Q: The target is a ROK family protein from Phytohabitans houttuyneae: MTREVVVAVDVGGTQMKCALVGRGGVLRHRERHPTAGRADLVGAILDVARGLAERARAEGCVPTAAGVVVPGVVDEARGVAVKAANLPLREVPLRDLLTDHLDLPAALGHDVRAGALAEARLGAGRHADNVLLDPDLVVVGGGLSRAGAALLDPLRAALRQRLPFLREPWVVAAALGDEAGCLGAGLLAEGAR

The starting minibinder is: MKRKIYYLNLEFDEKGRLIIKDPPKDLEDPIIKEILRVLYKKYGPNIYDEYGNLIYDKDLEEQ

A: All structures and binding outcomes here are computed predictions, not measurements.

Q: How does changing the binder's leucine 39 to glycine affect binding?

A: Negatively, the prediction says, so the start remains the working design. Leu39, in the binder's helix, only grazes target Leu151, and glycine loses even that. Glycine may also destabilize the helix.

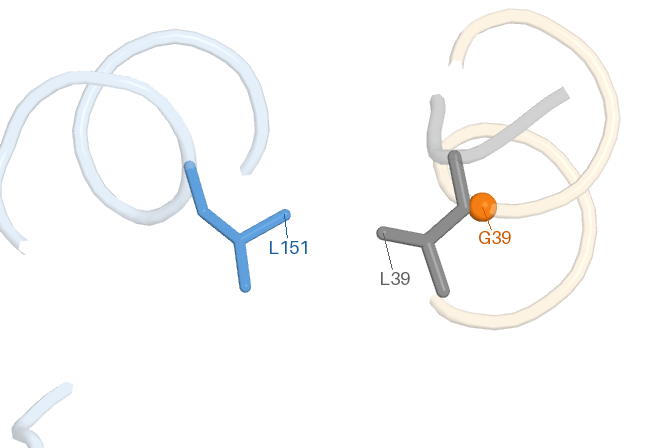
Leucine 39 to glycine near target Leu151, with the old side chain gray, the new orange and target residues blue. In every panel, a dashed line is a polar contact in that particular model; some don't hold up in repeat predictions, and the text doesn't count them.

Q: Is glutamate 34 to aspartate better, worse or the same?

A: Worse, as modelled. From the helix, Glu34 lies against target Ala158, Leu159 and Arg162, forming a salt bridge with the arginine. Aspartate keeps the bridge but loses the two nonpolar neighbours, suggesting that reach matters alongside charge.

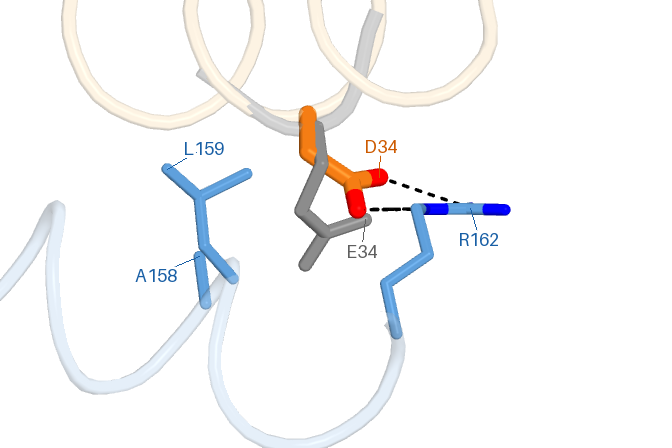
Glutamate 34 to aspartate, with target Ala158, Leu159 and Arg162.

Q: How would you classify tyrosine 6 to phenylalanine together with glutamate 34 to aspartate?

A: Affinity-reducing, by prediction. In the binder's first strand, Phe6 preserves the backbone hydrogen bonds to target Leu137 and Val139 and the contact with Val138. Binder Asp34, already unfavorable alone, is the likelier cause.

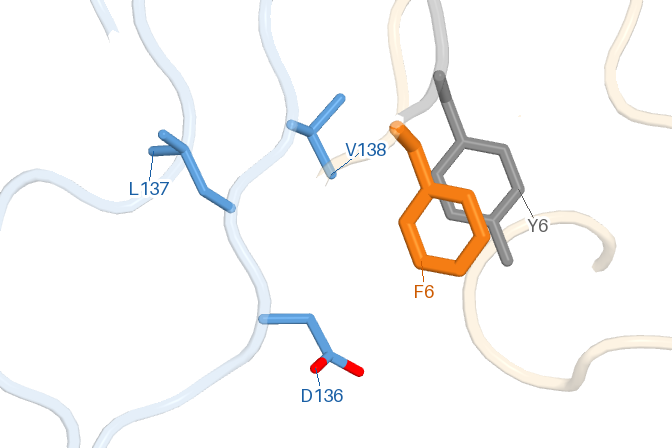
Tyrosine 6 to phenylalanine, with target Asp136, Leu137 and Val138.

Q: Will valine 38 to isoleucine plus leucine 39 to glutamate engage the target more strongly?

A: No, less strongly in the model. On the helix, Ile38 keeps target Leu155 and trades Pro154 for Ala158. Glu39 brings a charge near target Leu144, Leu151 and Leu155, plausibly a poor match, though neither replacement is tested alone.

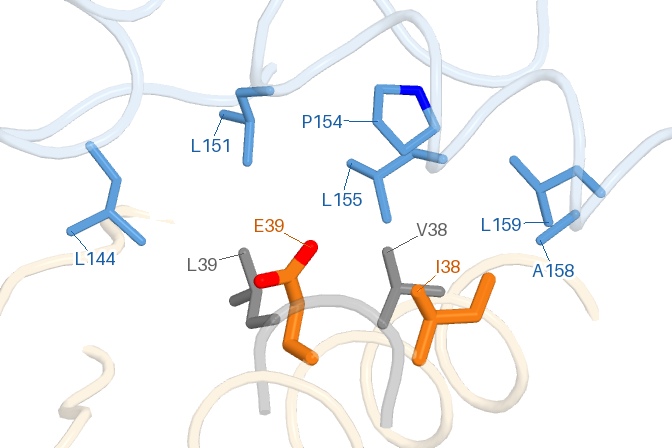
Valine 38 to isoleucine and leucine 39 to glutamate, with target Leu151, Pro154, Leu155 and Ala158.

Q: If the binder carries leucine 8 to isoleucine and aspartate 22 to alanine, does binding strengthen?

A: No, predicted binding stays about the same, and neither is kept. Ile8 maintains the strand's backbone bonds while shifting from target Val138 to Val140. In a binder loop, Ala22 loses target His110 and only brushes Val112.

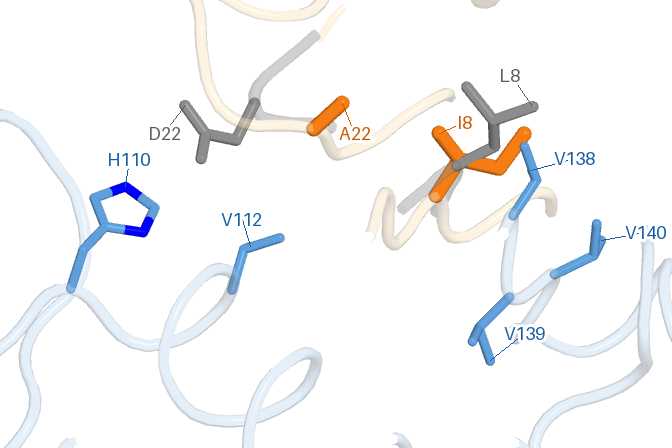
Leucine 8 to isoleucine and aspartate 22 to alanine, with target His110, Val112, Val138 and Val140.

Q: Does arginine 3 to phenylalanine with isoleucine 5 to leucine reduce binding?

A: No, computed binding holds, leaving the working design unchanged. Loop residue Phe3 meets target Ala128 and Asp136 instead of Asp134. On the strand, Leu5 rests against target Ala120 just as the similarly sized isoleucine does.

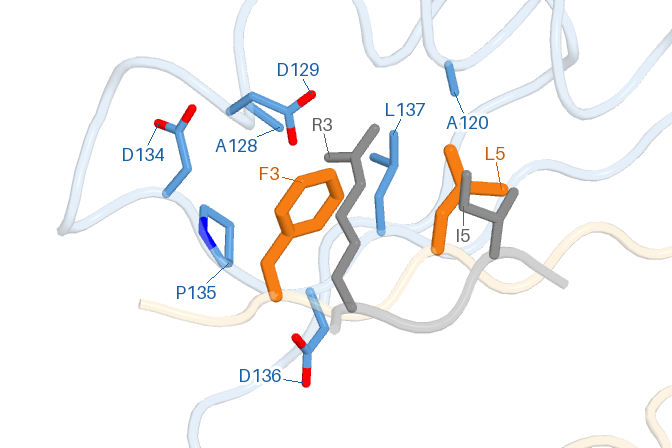
Arginine 3 to phenylalanine and isoleucine 5 to leucine, with target Ala120, Ala128, Asp134 and Asp136.

Q: What is the impact of leucine 8 to methionine?

A: Negligible, by prediction, so leucine stays. Met8 gives up target Val138 but retains backbone bonds to Val139 and Gly141, which may matter more here than the side chain.

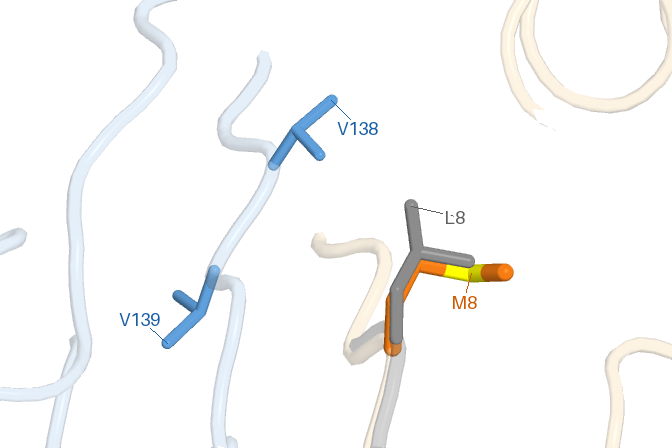
Leucine 8 to methionine, with target Val138 and Val139.

Q: How does isoleucine 5 to phenylalanine compare with the working design?

A: It is predicted to bind better, and becomes the working design. Where Ile5 reaches only target Ala120, Phe5 also reaches Ala116, Glu119, Leu137 and Val139. The larger ring appears to fill a mostly nonpolar space between a target helix and strand.

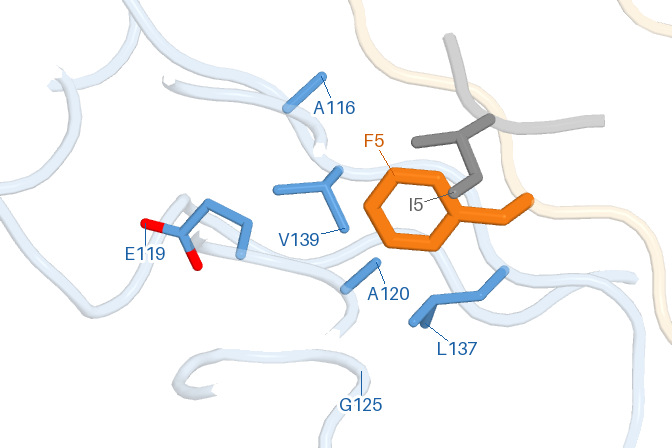
Isoleucine 5 to phenylalanine, with target Ala116, Glu119, Ala120, Leu137 and Val139.

Q: Is lysine 4 to arginine with glutamate 11 to threonine affinity-enhancing, affinity-reducing or neutral?

A: Neutral, as computed, and the pair is dropped. Both sit in the first strand. Arg4 adds a salt bridge to target Asp136, while Thr11 loses contact with target Gly142 and a hydrogen bond to Gly143. These effects may cancel, or both may be small.

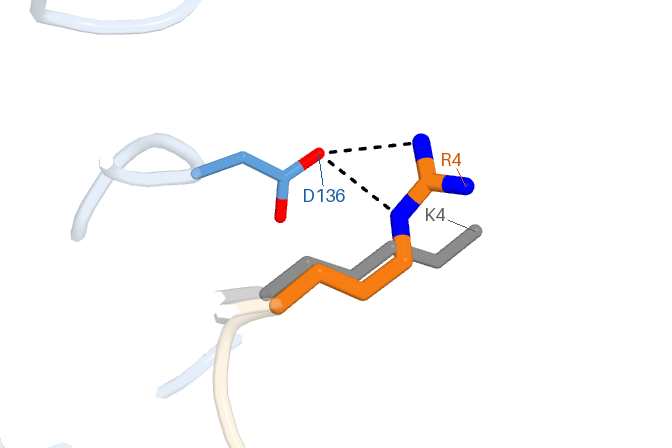
Lysine 4 to arginine, with target Asp136.

Q: Will tyrosine 7 to leucine give a stronger grip?

A: No, a far weaker one is predicted. Leu7 still meets target Val112, Ala116 and Val139 from the strand but misses Gly141, and binder Phe5 loses target Glu119. The aromatic ring probably fills this surface better, though the contact changes seem modest for so large a drop.

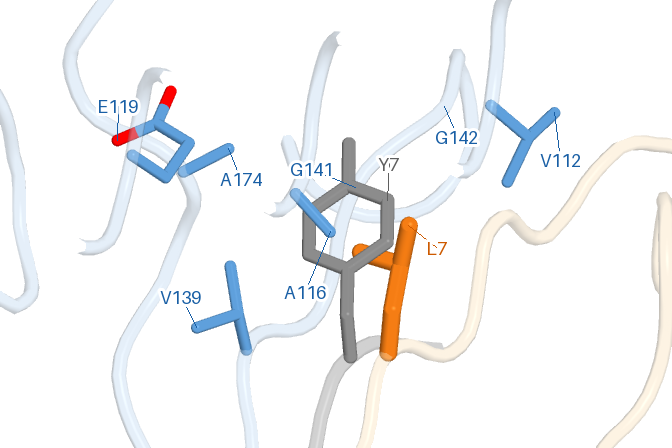
Tyrosine 7 to leucine, with target Val112, Ala116, Val139 and Gly141.

Q: With arginine 3 to lysine and tyrosine 7 to isoleucine, would binding get stronger?

A: No, it is expected to weaken greatly. Lys3 loses the hydrogen bond to target Pro135, and Ile7 loses target Val112 and Gly141. The previous round points toward the missing tyrosine, but the lysine may contribute.

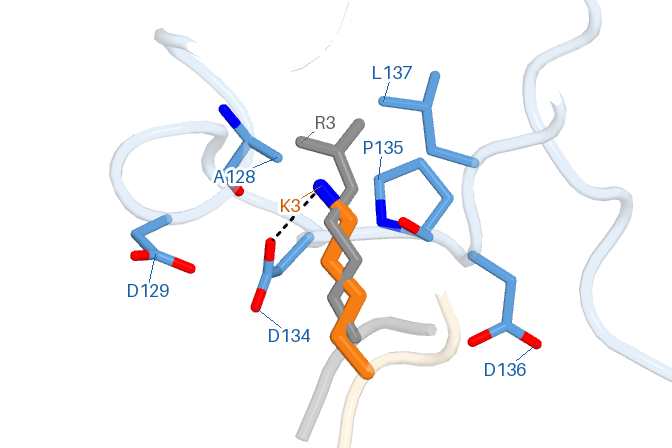
Arginine 3 to lysine, with target Ala128, Asp134, Pro135 and Leu137.

Q: Does leucine 8 to alanine with asparagine 9 to histidine reduce binding?

A: No, predicted binding increases, and both enter the working design. Ala8 keeps the strand's backbone bonds. His9 retains target Val112 and adds Gly142, while binder Lys2 gains target His127, Ala128 and Asp129. A flat ring may suit the exposed backbone at a glycine, but this round cannot separate the replacements.

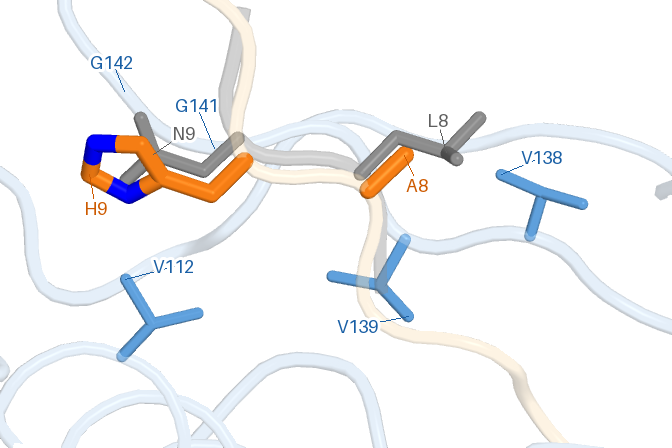
Leucine 8 to alanine and asparagine 9 to histidine, with target Val112, Val139, Gly141 and Gly142.

Q: What effect do lysine 2 to arginine and arginine 37 to threonine have?

A: A negative one in the model, so neither stays. Loop residue Arg2 keeps the salt bridge to target Asp129 but loses His127. In the helix, Thr37 removes a positive charge near target Arg162, which ought to help. However, binder Tyr6 and Lys25 both lose target Leu132, possibly outweighing that relief.

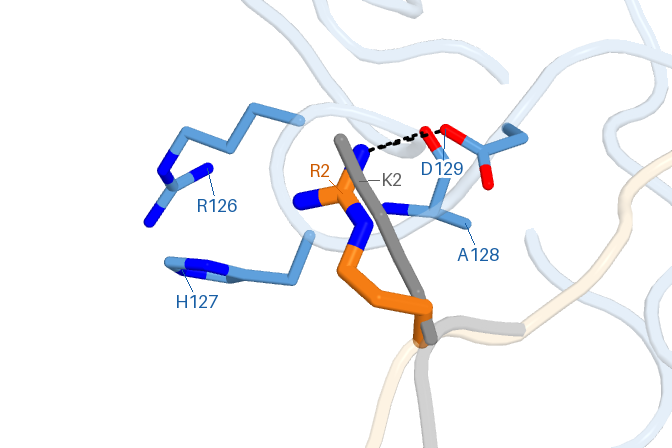
Lysine 2 to arginine, with target His127, Ala128 and Asp129.

Q: Is lysine 21 to glutamate with proline 24 to isoleucine better, worse or the same?

A: Far worse, by prediction. Both lie in a binder loop. Lys21 forms a salt bridge with target Asp111 and leans on Val112, whereas glutamate loses the bridge and scarcely reaches the valine. Ile24 loses proline's faint touch on target Leu132. Charge reversal and a looser loop could both contribute.

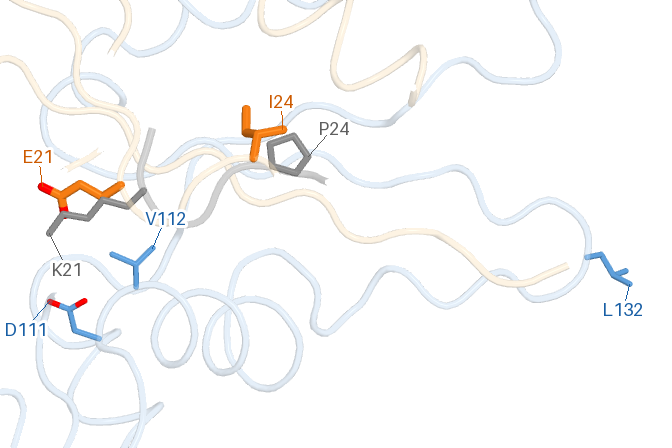
Lysine 21 to glutamate and proline 24 to isoleucine, with target Asp111, Val112 and Leu132.

Q: How would you classify alanine 8 to leucine with glutamate 11 to threonine?

A: Affinity-enhancing, as modelled, and both are kept. The restored Leu8 adds nonpolar contact with target Val138, and binder His9 gains target Gly141. Thr11, like the glutamate it replaces, only skims target Gly143 and Leu144. Closer strand packing is a plausible reason, though neither replacement earns sole credit.

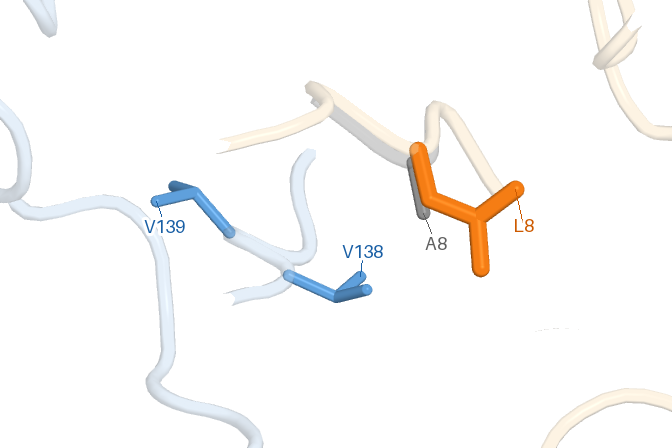
Alanine 8 to leucine, with target Val138 and Val139.

Q: Which design is best overall?

A: This working design, with a confidently modelled interface and far better predicted binding than the start. It carries isoleucine 5 to phenylalanine, asparagine 9 to histidine and glutamate 11 to threonine: MKRKFYYLHLTFDEKGRLIIKDPPKDLEDPIIKEILRVLYKKYGPNIYDEYGNLIYDKDLEEQ

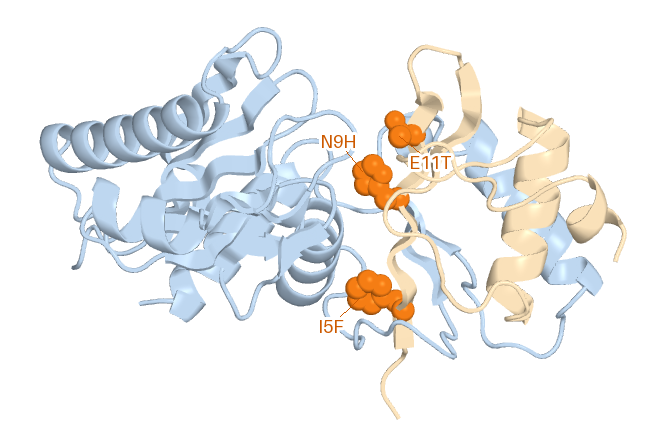
The final complex, with the target pale blue, the binder pale orange and side chains that differ from the start as orange spheres.

Q: What does this target want from a binder?

A: The predictions favor a binder strand whose residues 4, 6, 8 and 10 pair with the target backbone from Leu137 to Leu144. They favor aromatic side chains at binder positions 5 and 7, facing the nonpolar patch around target Ala116, Ala120 and Val139. Position 8 tolerates several nonpolar residues, while His9 and Thr11 have support only in combinations.

They also favor keeping a positive charge at binder 21 for target Asp111, a long acidic side chain at 34 for target Arg162, and nonpolar helix residues at 35, 38 and 39 toward target Leu151 and Leu155. They argue against aliphatic replacements for Tyr7, shortening Glu34, glycine or probably a charge at 39, and combining Glu21 with Ile24.